Target: Glycine cleavage system H protein, from Bacteria

Target sequence: MNTPTELKYAASHEWLSEDGTVGISDFAQDQLGDVVYVELPEVGREVTAGDTIAVVESVKTASDIYAPASGTVTAVNEELSGSPELVNSSPYENGWLFKLDVTEERGDLMDAATYTETAES

Starting binder sequence: SNPNRKLEKKELKIMKEKQVKRLKELLVKFLKYKQRKGEAGGVTEEILFEEFDKLMKKNQKEFDKAQTNDEVFKFFLKFYKEMVKIVKELAKQN

Computed backbone of the complex, before any changes:
């Protein structure tokens, strides 16, 4: 399981980078199985940390994606409409979901080591 | 849970019915996305479900052979991808 040390992680498996990029962890994509559809927010949407902001779906199940921070959506990954499998193959790179202009992070975000212990238990 | 465990006949029926419903919901979401982007051509939900039924009939034997969670999900992943191809092709014709 790959858990980049420069990212912050929510218990619900979202990761947040310093530049406000959001995706789901390698653990989460493995649990979901083959992703076939991603529902992304509108650019310009204002969100509060913890809001449901996206959905990632496999034929097996759907996962609500919760905002790891308050802020405004500045970009969405348009490649996912045609290549949703990037969430599986490249969860930390080409499989990112959206970007936030962050005003406040969730108070319960974890570093990689803490997240790994929590996800594996 | 073991995704390779053979399901009981009743459990298998329920699982397959749930997966058909979910697959239709996923395909409607896909179609609505293409419609919002102006990429759906004249494809409607009615056309989508007509093509769904045609493809299901062509694959009925494979569908009936699936007896585990894993086999059902693999069938539907392939089926979903083929339906996406069909919708994209129909959208180009219109």
């Amino acid at each position: 399981m790959n858990t980049p040390t420069e990212l912050k992680y929510a218990a619900s498996h979202e990761w947040l980078s310093e530049d406000g990029t959001v995706g789901i962890s390698d653990f989460a994509q493995d649990q979901l199985g083959d992703v076939v559809y991603v529902e992304l927010p509108e650019v310009g949407r204002e969100v509060t940390a913890g809001d449901t902001i996206a959905v990632v779906e496999s034929v097996k199940t759907a996962s609500d994606i919760y905002a790891p921070a308050s802020g405004t959506v500045t970009a969405v990954n348009e490649e996912l409409s045609g290549s949703p499998e990037l969430v599986n193959s490249s969860p930390y790179e080409n499989g990112w979901l959206f970007k936030l202009d962050v005003t406040e992070e969730r108070g319960d975000l974890m570093d990689a080591a803490t997240y790994t212990e929590t996800a594996e238990s | 849970s073991n995704p390779n465990r053979k399901l009981e006949k009743k459990e298998l029926k329920i699982m397959k019915e749930k997966q058909v419903k979910r697959l239709k919901e996923l395909l409607v979401k896909f179609l609505k996305y293409k419609q919002r982007k102006g990429e759906a051509g004249g494809v409607t939900e009615e056309i989508l479900f007509e093509e769904f039924d045609k493809l299901m009939k062509k694959n009925q034997k494979e569908f009936d052979k699936a007896q585990t969670n894993d086999e059902v999900f693999k069938f539907f992943l392939k089926f979903y991808k083929e339906m996406v191809k069909i919708v994209k092709e129909l959208a180009k014709q219109n």

All structures, and all gains, losses and unchanged results described here, were computed rather than measured.

## Candidate 1

R22->L + L77->Y was expected to reduce affinity relative to the starting sequence, which remained the working design. In binder helix 1, R22 had formed a salt bridge with target E57 and hydrogen bonds to the backbone of S58, V59 and T61, which a leucine side chain cannot make. In helix 3, L77 had rested against target D34 and V59. The candidate could not be placed reliably, and the two effects could not be separated.

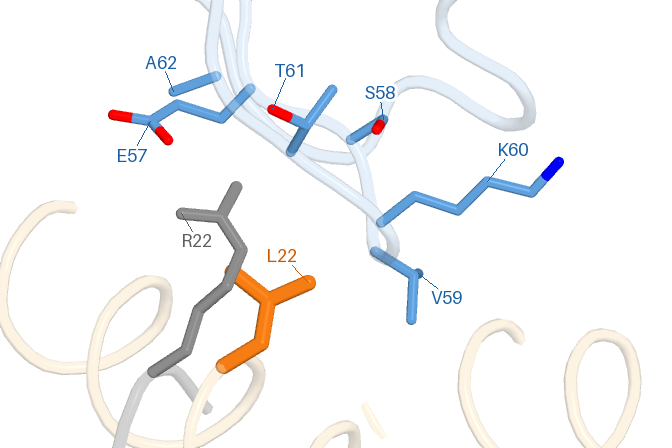
R22->L, with the old side chain in gray, the new one in orange and target residues E57 to A62 in blue. Only one of the repeated predictions is pictured each time, with dashes for its possible hydrogen bonds; some don't hold up in repeat predictions, and the text doesn't count them.

## Candidate 2

With Y80->P, the modelled interface deteriorated. The helix 3 tyrosine had lain against target V36, and no dependable binding position emerged for the variant. Proline probably both removed that contact and disturbed the helix.

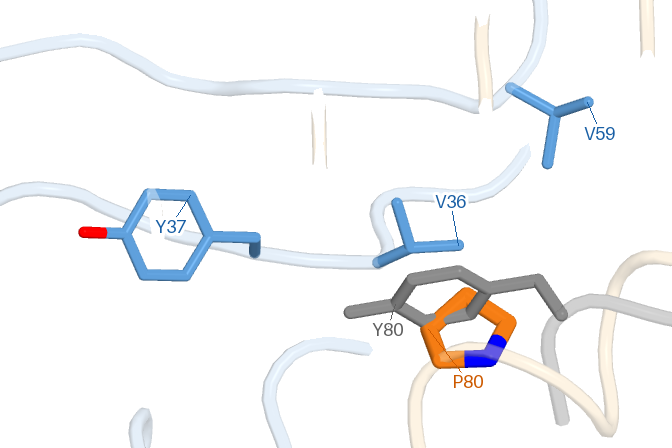
Y80->P beside target V36, Y37 and V59.

## Candidate 3

Y33->M + F73->Y was expected to enhance affinity greatly, and became the working design. In helix 1, M33 gave up a hydrogen bond to target S81 but stayed against it and also reached Y37. In helix 3, Y73 kept contact with target K60, added V59, and hydrogen-bonded through its new hydroxyl to the side chain and backbone of D34.

Elsewhere, binder K37 gained a hydrogen bond to target S81, while binder R22 and Y80 settled against target K60 and V59, respectively. A closer overall fit may explain the gain, but neither substitution could be credited alone.

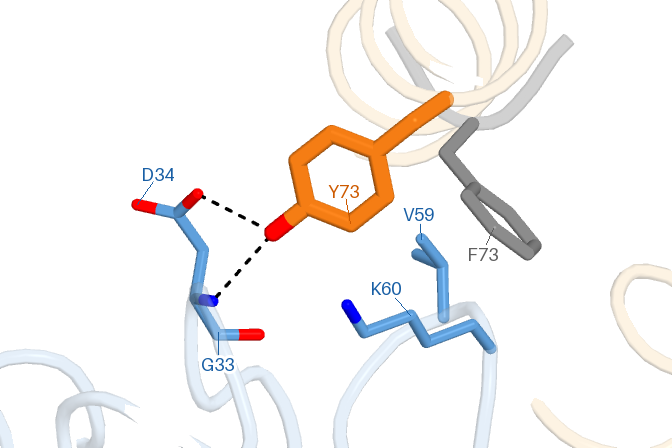
F73->Y with target G33, D34, V59 and K60.

## Candidate 4

The modelled interface deteriorated sharply with R22->I + L26->M. Isoleucine lacks the charge and hydrogen-bond donors that R22 had offered the target's E57 to T61 segment, and L26 in helix 1 had leaned on target E57 and V59. The new arrangement was too uncertain to interpret.

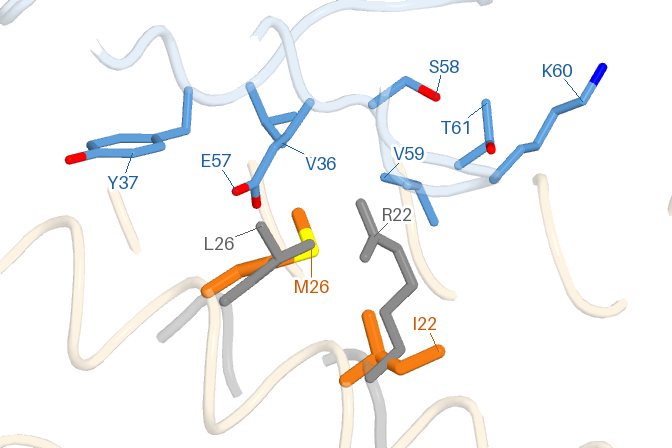
R22->I + L26->M near target V36, Y37 and E57 to T61.

## Candidate 5

Y73->Q was expected to reduce affinity. Glutamine still met target K60 but lost V59 and the hydrogen bonds to D34, and binder Y80 also lost V59. A flexible polar side chain apparently filled this site less well than an aromatic ring.

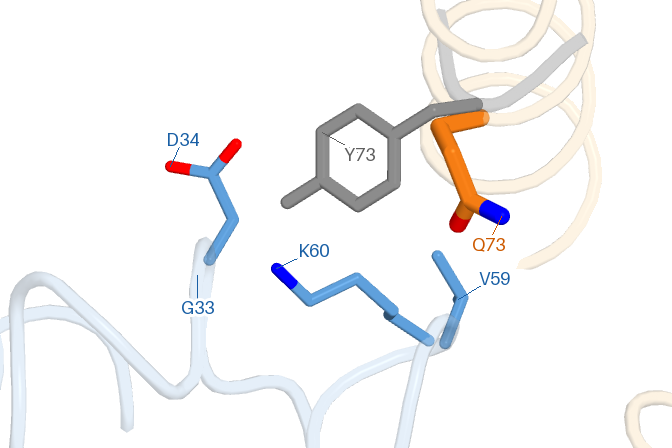
Y73->Q among target G33, D34, V59 and K60.

## Candidate 6

R22->V caused a large deterioration of the modelled interface. Valine only grazed target V59, and the E57 salt bridge and backbone hydrogen bonds disappeared. This isolated substitution suggested that arginine anchored the binder to the target loop.

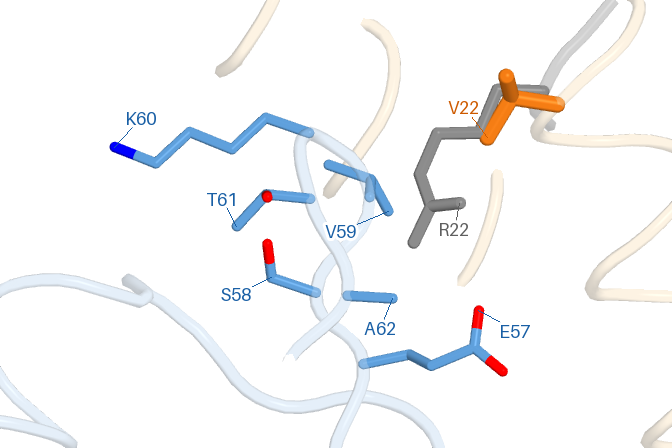
R22->V alongside target E57 to A62.

## Candidate 7

Y80->R was expected to reduce affinity substantially. The tyrosine had covered target V36 and V59, a nonpolar patch likely to suit a charged group poorly. The variant had no trustworthy placement from which to confirm this.

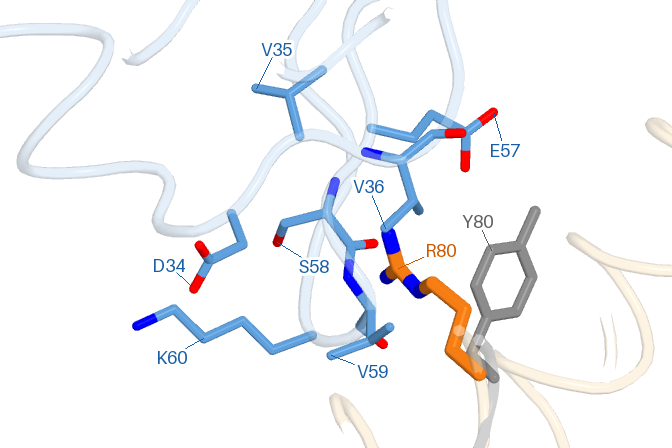
Y80->R, laid onto the working design's pose, with target D34 to V36 and E57 to K60.

## Candidate 8

With R22->M, the modelled interface deteriorated markedly. Methionine reached target K60 but reproduced none of arginine's polar bonds. Length and flexibility therefore seemed insufficient without the guanidinium group.

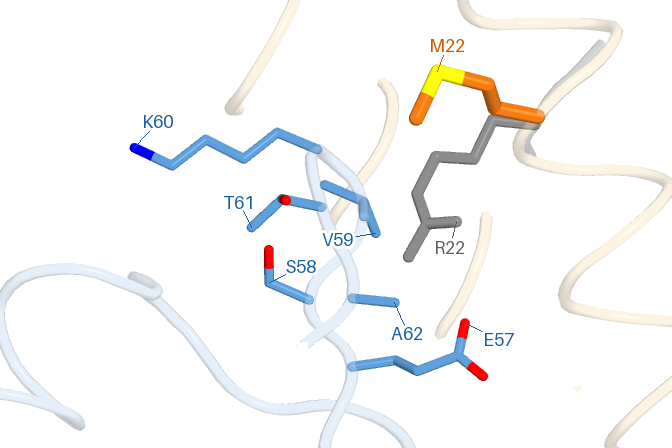
R22->M and target residues E57 to A62.

## Candidate 9

L77->F left predicted affinity essentially unchanged and was not carried forward. Phenylalanine stayed against target D34 and exchanged V59 for V36. Binder L26 lost target V59, and binder Y73 lost its hydrogen bonds to target D34. Either the new nonpolar contact compensated, or the lost interactions contributed little.

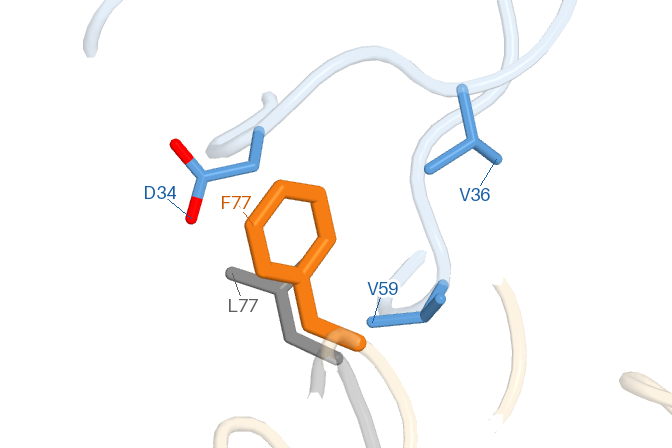
L77->F next to target D34, V36 and V59.

## Candidate 10

R22->V + Y73->F was expected to reduce affinity strongly. The pair removed arginine's charged group and the hydroxyl that had bonded to target D34, and the binder's position became uncertain. R22->V alone had already caused a large loss, so the result said little about the hydroxyl.

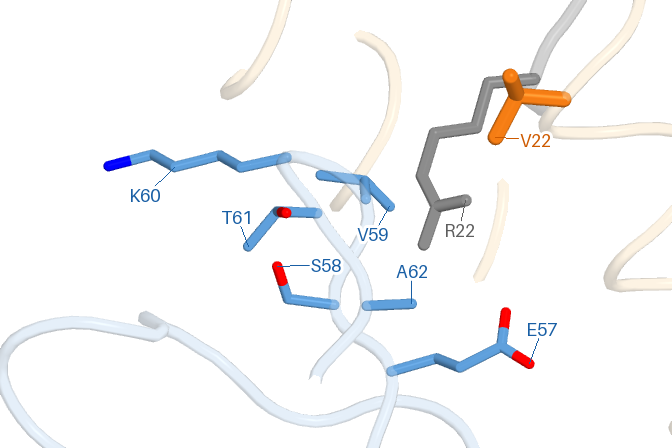
R22->V with the target segment from E57 to A62.

## Candidate 11

After R22->M + L23->M, the modelled interface deteriorated severely. Binder position 23, in helix 1, contacted target V59 as either leucine or methionine, whereas M22 again retained only target K60. Losing arginine was probably enough to explain the outcome, as in candidate 8.

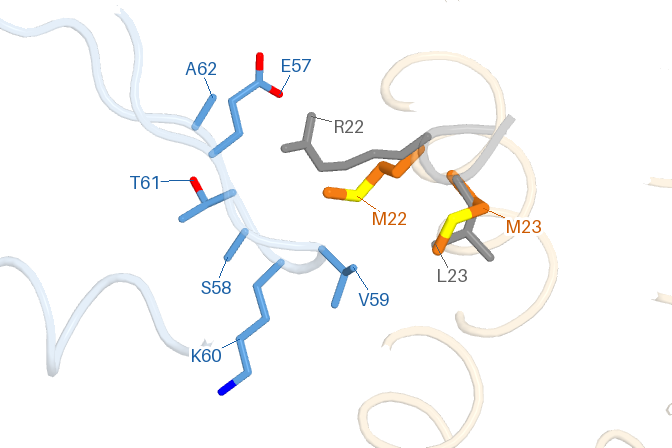
R22->M + L23->M beside target E57 to A62.

## Candidate 12

Y73->H + L77->V was expected to reduce affinity greatly. H73 kept target K60 but lost V59 and the hydrogen bonds to D34, while V77 preserved leucine's partners, target D34 and V59. Shrinking both neighbouring side chains may have loosened the fit of helix 3, although their individual shares were unresolved.

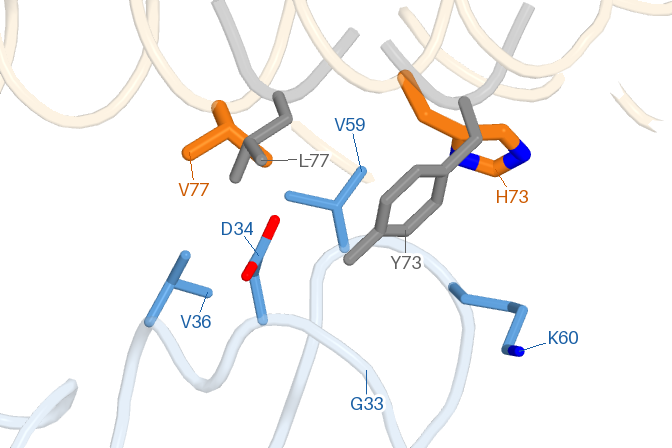
Y73->H + L77->V with target G33, D34, V36, V59 and K60.

## Candidate 13

The modelled interface improved with N69->E, which entered the working design. Neither residue at this helix 3 position made lasting contact with the target. Binder L26 lost target V59, and the hydrogen bonds between binder Y73 and target D34 disappeared. The contacts did not explain the gain, but they suggested that those bonds were dispensable.

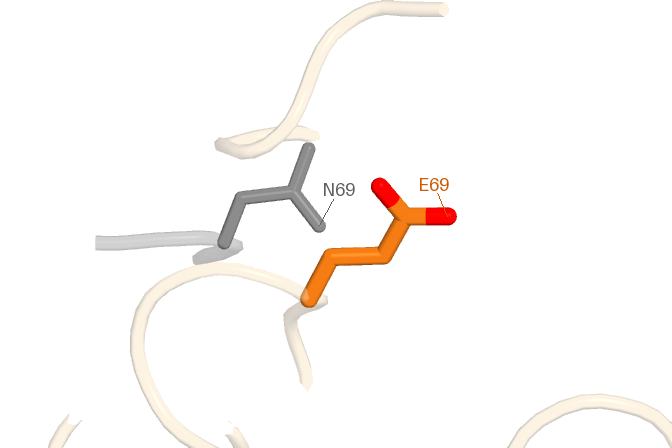
N69->E, with no target residue close enough to be drawn.

## Candidate 14

F30->Y had no appreciable effect on predicted affinity, and the working design kept F30. Both rings at this helix 1 position merely brushed target Y37, so the added hydroxyl presumably had little to engage.

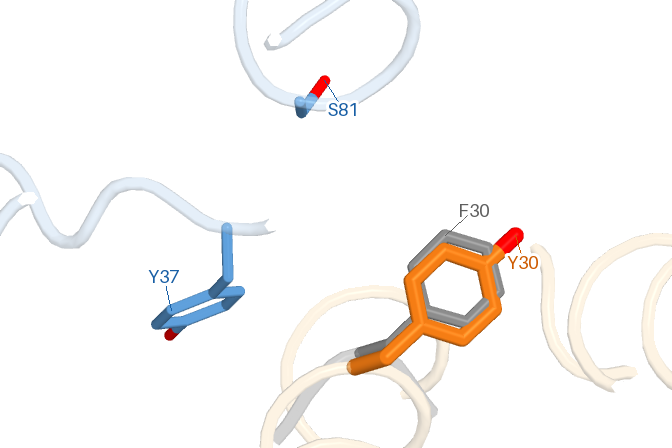
F30->Y near target Y37 and S81.

## Candidate 15

K29->L was expected to reduce affinity. In helix 1, leucine maintained the contact with target Y37 but lost the salt bridge to E57. Lysine seemed to suit both partners, offering a hydrocarbon stem to the ring and a positive tip to the carboxylate.

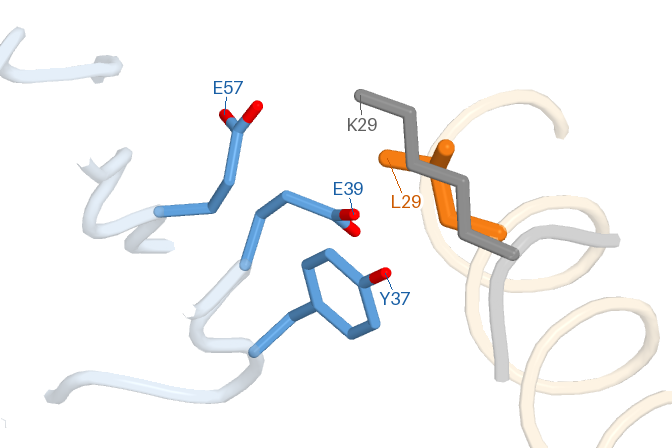
K29->L with target Y37, E39 and E57.

## Candidate 16

With F76->G, the modelled interface improved, and the substitution was retained. This helix 3 position made only marginal contact with target V59 before and after, but binder L26 regained V59. Removing the bulky ring may have let neighbouring residues settle, a tentative explanation because glycine usually destabilizes helices.

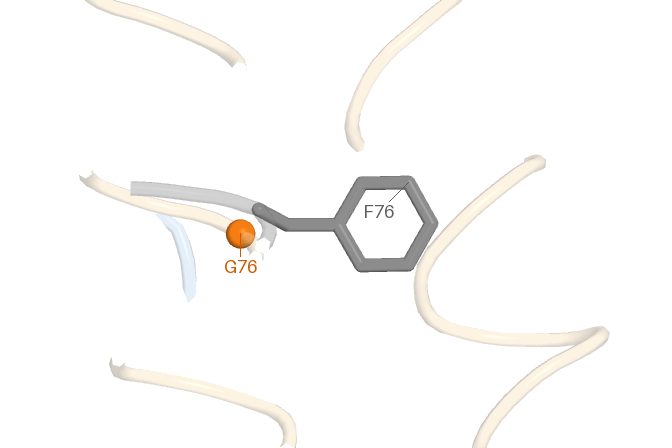
F76->G, with no target residue within drawing range.

## Final design

The best design overall was candidate 16, carrying Y33->M + N69->E + F73->Y + F76->G. Together these substitutions were expected to enhance affinity greatly over the start, and the interface was predicted with confidence.

Final binder sequence: SNPNRKLEKKELKIMKEKQVKRLKELLVKFLKMKQRKGEAGGVTEEILFEEFDKLMKKNQKEFDKAQTEDEVYKFGLKFYKEMVKIVKELAKQN

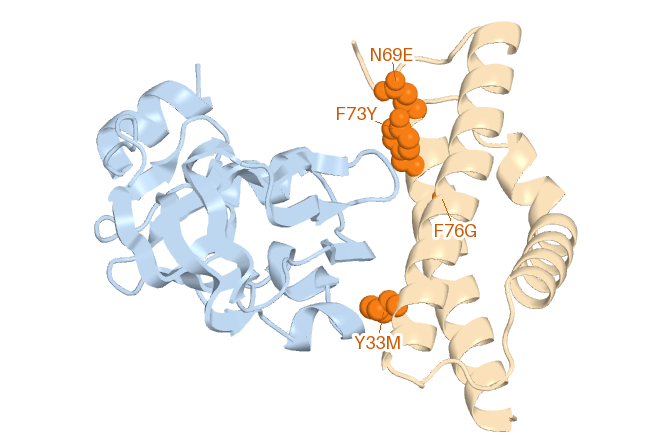
The whole final complex, with the target in pale blue, the binder in pale orange and side chains that differ from the start as orange spheres.

## What the predictions favored

The clearest preference was for arginine at binder position 22, pairing with target E57 and hydrogen-bonding to the backbone of S58, V59 and T61. Lysine was favored at position 29, where it met target E57 and Y37. Around these charges, the final model placed binder L23 and L26 against target V59, and binder L26 and Y80 against target V36. Binder Q19 bonded to the target's V59 backbone, while binder M33 and K37 engaged target S81.

Tyrosine at binder position 73, introduced together with M33, was favored over glutamine, perhaps more for its ring against target K60 than for its hydrogen bonds. Position 77 accepted leucine or phenylalanine. Binder E69 and G76 were favored despite little or no direct contact.

The predictions argued against nonpolar replacements for binder R22 or K29, proline or arginine in place of Y80, and smaller side chains at positions 73 and 77 together.